A minibinder against a YceI family protein

The starting design is a 70-residue minibinder that rests its first and third helices against a YceI family protein.

Target sequence: MMFRSLIAASLLLIGSHAIAAQSLNTAKSQLNFTFKQMNTPVDGNFKNFTAKINFNPAKPETAKAEIIVDLASIDVGGPDGNGEAKKKAWFDIASNPKATFTATSVKALGGGQFETKGKLMIKGVSHDVAGKMTAKTVGNDLLLEGSIPVLRLQYKIGDGVWADTGTVADEVIVKYKLLLTGKAD

Starting design: SKAYRLFRLNIRMLDFLEAYLKGEVDEEALVEEFAEWYKEGGDIADEVVRRVLGEEKFKKLYERMKKRLR

Binder helix 1 runs past target Q37, the region from V76 to K87, and the loop residues V161 and W162. Helix 3 covers target M38 and reaches D164. All structures and binding outcomes here are computed predictions, with nothing measured in the laboratory. Each candidate carries one swap in the parent sequence, meaning the best binder design so far.

1. Binder R51 lies against target D164 and G166, forming a salt bridge with D164. Does R51S enhance predicted affinity over the parent sequence? No, it diminishes it. The candidate has no reliably predicted pose, but serine probably lacks the reach and charge that suit this acidic loop.

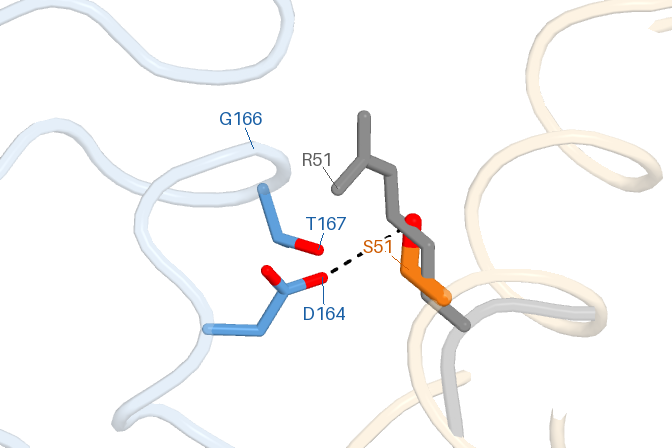
R51S near target D164, G166 and T167, with the old side chain gray, the new one orange and target residues blue. In every panel, a dashed line is a polar contact in that particular model; the text counts only contacts that most of the models share.

2. Binder V48 rests on target M38. Would V48K be preferred for engaging the target? No, the parent sequence is predicted to bind far better. The new contacts are uncertain, though burying a charge against methionine is likely to be costly.

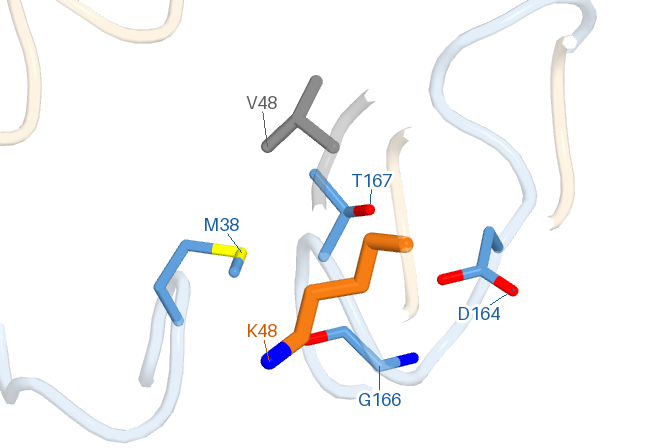
V48K, laid onto the parent's pose, with target M38, D164, G166 and T167.

3. Binder I11 sits against target D80, E84 and W162. Is E at this position, the swap I11E, better, worse or a tie for predicted binding? Far worse. No dependable pose emerges. Glutamate would plausibly repel the target's acidic side chains while giving up nonpolar contact with the tryptophan.

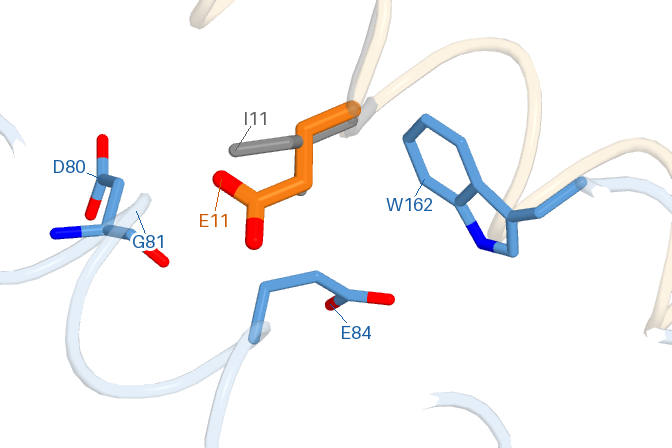
I11E, laid onto the parent's pose, with target D80, G81, E84 and W162.

4. Binder N10 hydrogen-bonds to target Q37. In which direction does N10D push predicted binding? Sharply downward. The candidate cannot be placed with confidence. Aspartate is about the size of asparagine, so the likely trouble is its charge or its inability to donate a hydrogen bond.

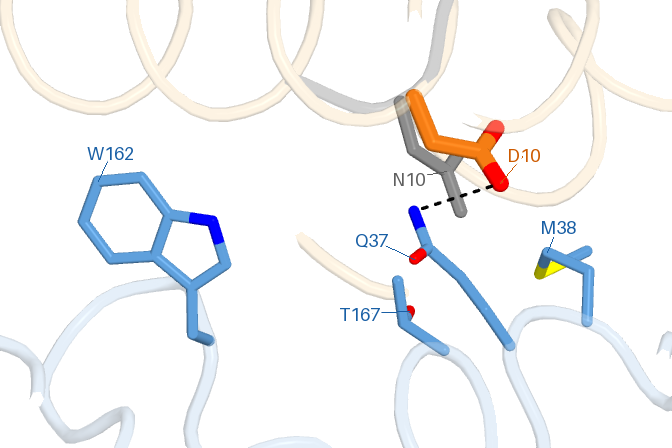
N10D with target Q37, M38, W162 and T167.

5. Is the interaction likely to be reinforced by N10Y, which replaces that same partner of target Q37 with an aromatic ring? No, the prediction is that it is undermined. The pose is again unsettled, and a rigid, bulky ring may fit this space poorly.

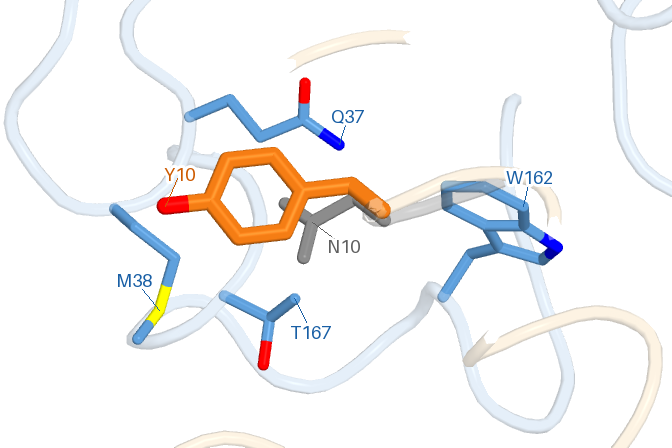
N10Y with target Q37, M38, W162 and T167.

6. Does I11Y, at the binder position touching target D80, E84 and W162, enhance predicted affinity? No, it greatly diminishes it. There is no trustworthy pose to inspect. Taken with I11E, the result suggests that this spot needs a compact, nonpolar side chain.

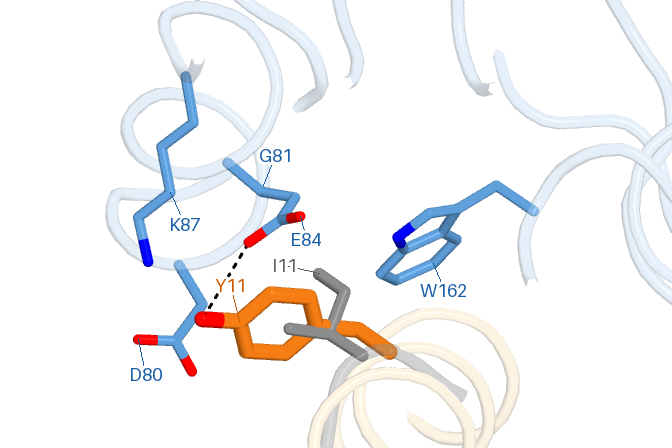
I11Y with target D80, G81, E84, K87 and W162.

7. Binder V52, on helix 3, only grazes target V161. Would V52I be preferred over the parent sequence? Yes, it is predicted to bind better. Isoleucine settles against V161, its extra carbon probably closing a small hydrophobic gap. V52I is carried forward.

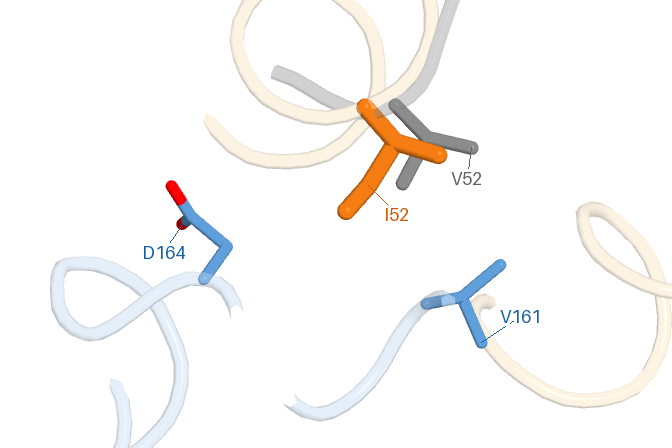
V52I with target V161 and D164.

8. Binder R51 still lies along target D164 and G166 with its salt bridge intact. Does R51K come out better, worse or tied in modelled binding? Far worse. Lysine keeps the salt bridge but loses the packing. Elsewhere, binder Y4 loses a hydrogen bond to the target D80 backbone, and binder L6 leaves target Q37. Charge alone seems insufficient, and arginine's broad, flat tip may matter too.

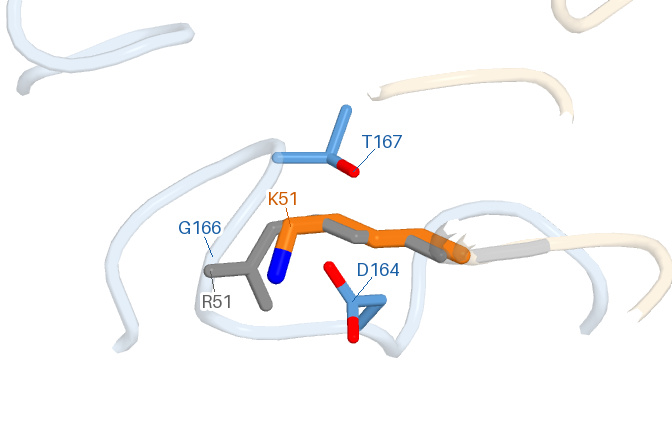
R51K with target D164, G166 and T167.

9. Binder L14, on helix 1, leans on target W162. Which way does L14A move expected binding? Steeply downward. Alanine still touches W162, while binder L6 loses contact with target Q37. These changes hardly explain so large a drop, though alanine presumably buries less hydrophobic surface.

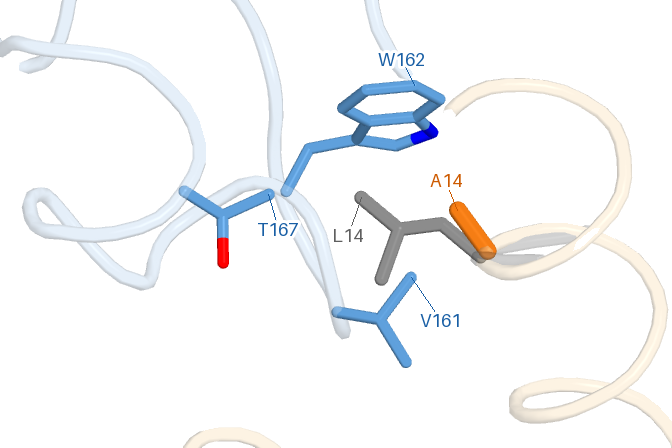
L14A with target V161, W162 and T167.

10. Binder L21, farther along helix 1, just brushes target V161. Is L21Y likely to reinforce the interaction? No, predicted binding stays about the same, and the parent sequence is kept. Tyrosine now rests on V161, and binder I52 reaches target D164. However, binder Y4 loses hydrogen bonds to the target backbone at D80 and G81, and binder L6 parts from target Q37. The gains and losses may cancel.

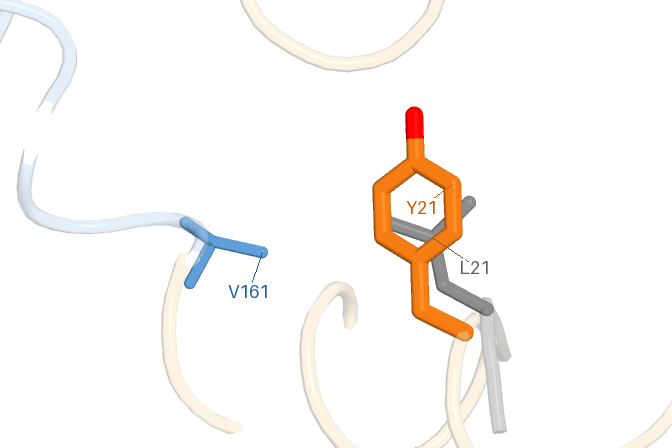
L21Y with target V161.

11. Binder Y4 lies over target V76, G77 and G78 and hydrogen-bonds to the backbone of G78, D80 and G81. Does the Y4T candidate show enhanced computed affinity? No, diminished. Threonine scarcely reaches G77. Binder I11 gains contact with target D80, while binder F7 loses target V42. A short side chain probably cannot cover this glycine-rich surface as the ring does.

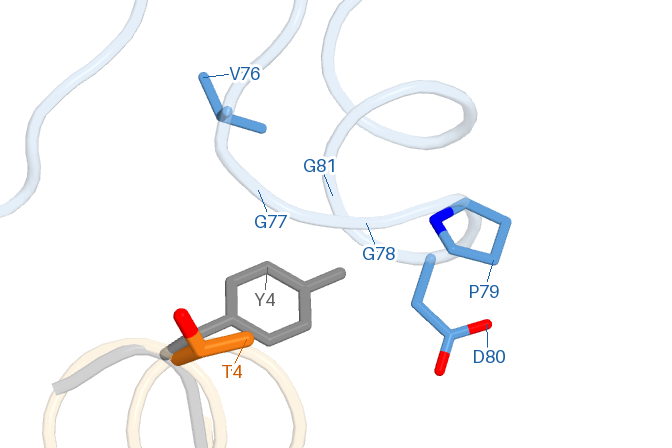
Y4T with target V76 through G81.

12. Would N10M, which gives up the amide that hydrogen-bonds to target Q37, be preferred for engaging the target? Yes, it is expected to bind better. Methionine nestles against target M38 and W162, and binder A3 gains a backbone hydrogen bond to Q37. A flexible, nonpolar chain apparently suits this space better than asparagine, charged aspartate or rigid tyrosine. N10M joins V52I in the parent sequence.

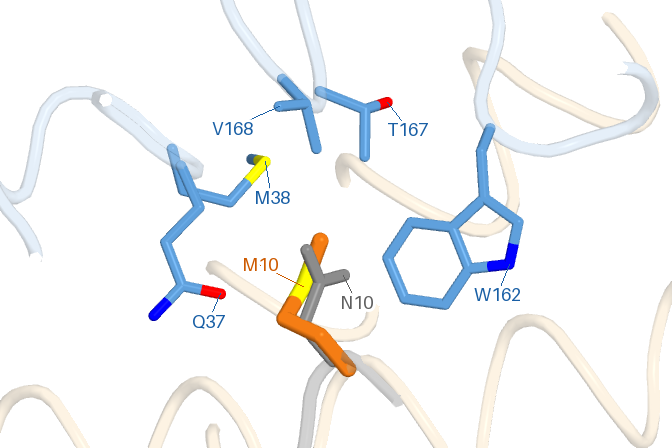
N10M with target Q37, M38, W162, T167 and V168.

13. In this updated parent sequence, binder R51 still contacts target G166 and pairs with D164. Is R51S now better, worse or a tie? Worse, by prediction. Serine hydrogen-bonds to D164, and binder V48 and I52 pick up target T167 and D164, respectively. Binder L14 and I52 both lose target V161, however. The new contacts seem a poor exchange for the salt bridge and hydrophobic packing.

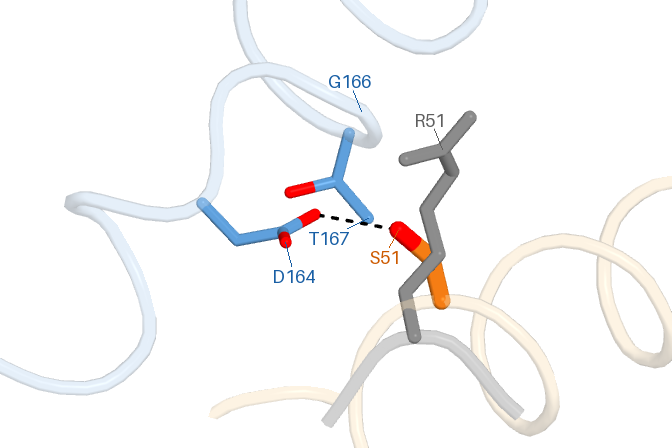
R51S with target D164, G166 and T167.

14. Binder F7 presses on target F35, Q37, V76 and G81. In which direction does F7M push modelled binding? Upward. Methionine touches target V42, V76 and G81, and binder R8 now lies against target D80, although binder Y4 loses its hydrogen bonds to the target backbone at G78 and G81. These mixed changes give no clear reason, but a flexible chain may fit more easily than the ring. F7M is carried forward.

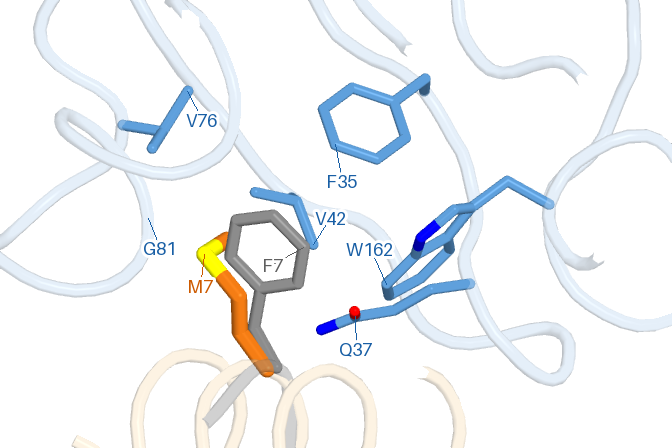
F7M with target F35, Q37, V42, V76, G81 and W162.

15. Binder M7 now sits among target V42, V76 and G81. Is the interaction likely to be reinforced by M7L? No, it is predicted to be left much as it is. Leucine contacts target Q37 and V76, which suggests that either medium-sized nonpolar chain can serve. The parent sequence keeps methionine.

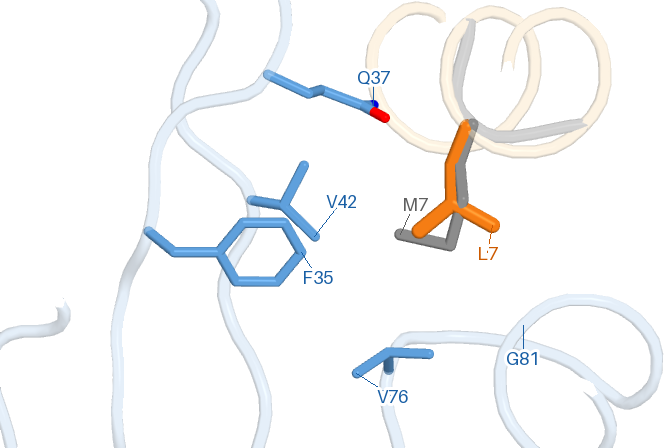
M7L with target F35, Q37, V42, V76 and G81.

16. Binder I44, on helix 3, touches target M38. Does I44W enhance predicted affinity over the parent sequence? No, it diminishes it. Tryptophan still meets M38, and binder M10 gains target Q37, but binder L6 loses target Q37 and T40. The larger ring may nudge helix 1 out of position.

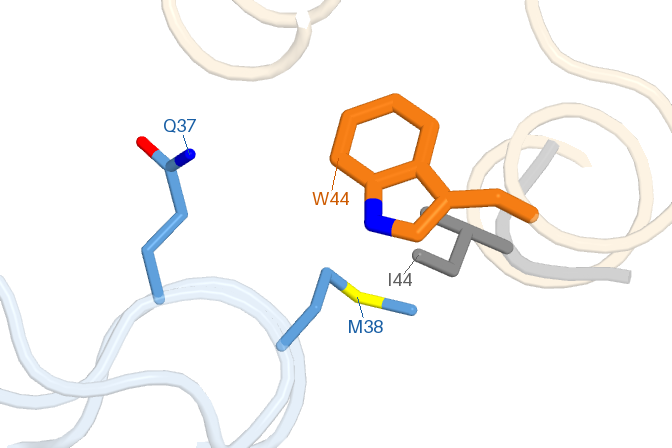
I44W with target Q37 and M38.

The best design overall is F7M/N10M/V52I. It is predicted to bind far better than the starting design, and its interface is modelled with confidence.

Final sequence: SKAYRLMRLMIRMLDFLEAYLKGEVDEEALVEEFAEWYKEGGDIADEVVRRILGEEKFKKLYERMKKRLR

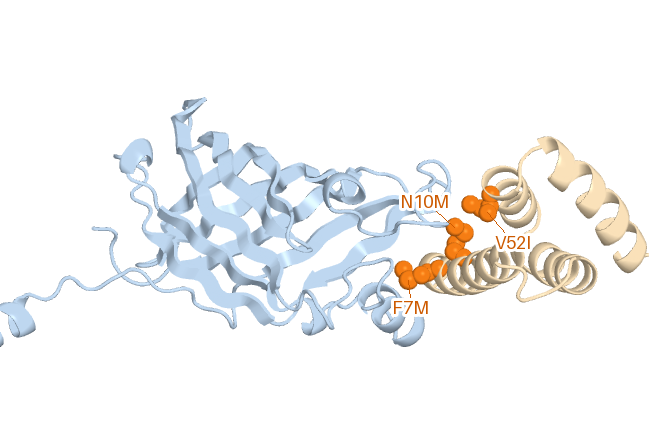
The whole final complex, with the target pale blue, the binder pale orange and the F7M/N10M/V52I side chains as orange spheres.

For this target, the predictions favor a core of medium-sized nonpolar side chains. On binder helix 1, that means methionine or leucine at 7 against target V76, methionine at 10 against target M38 and W162, and isoleucine at 11 and leucine at 14 beside that same tryptophan. On helix 3, binder I44 and V48 cover target M38, while isoleucine at 52 reaches target V161.

Around this core, they favor binder Y4 across target G77 and G78, and arginine at binder position 51 for both packing and charge pairing with target D164. Binder R8 also forms a salt bridge with target D80, though no swap tests its value. The predictions argue against acidic residues at binder positions 10 and 11, lysine at 48, bulky rings at 10, 11 and 44, shortened side chains at 4 and 14, and either serine or lysine at 51.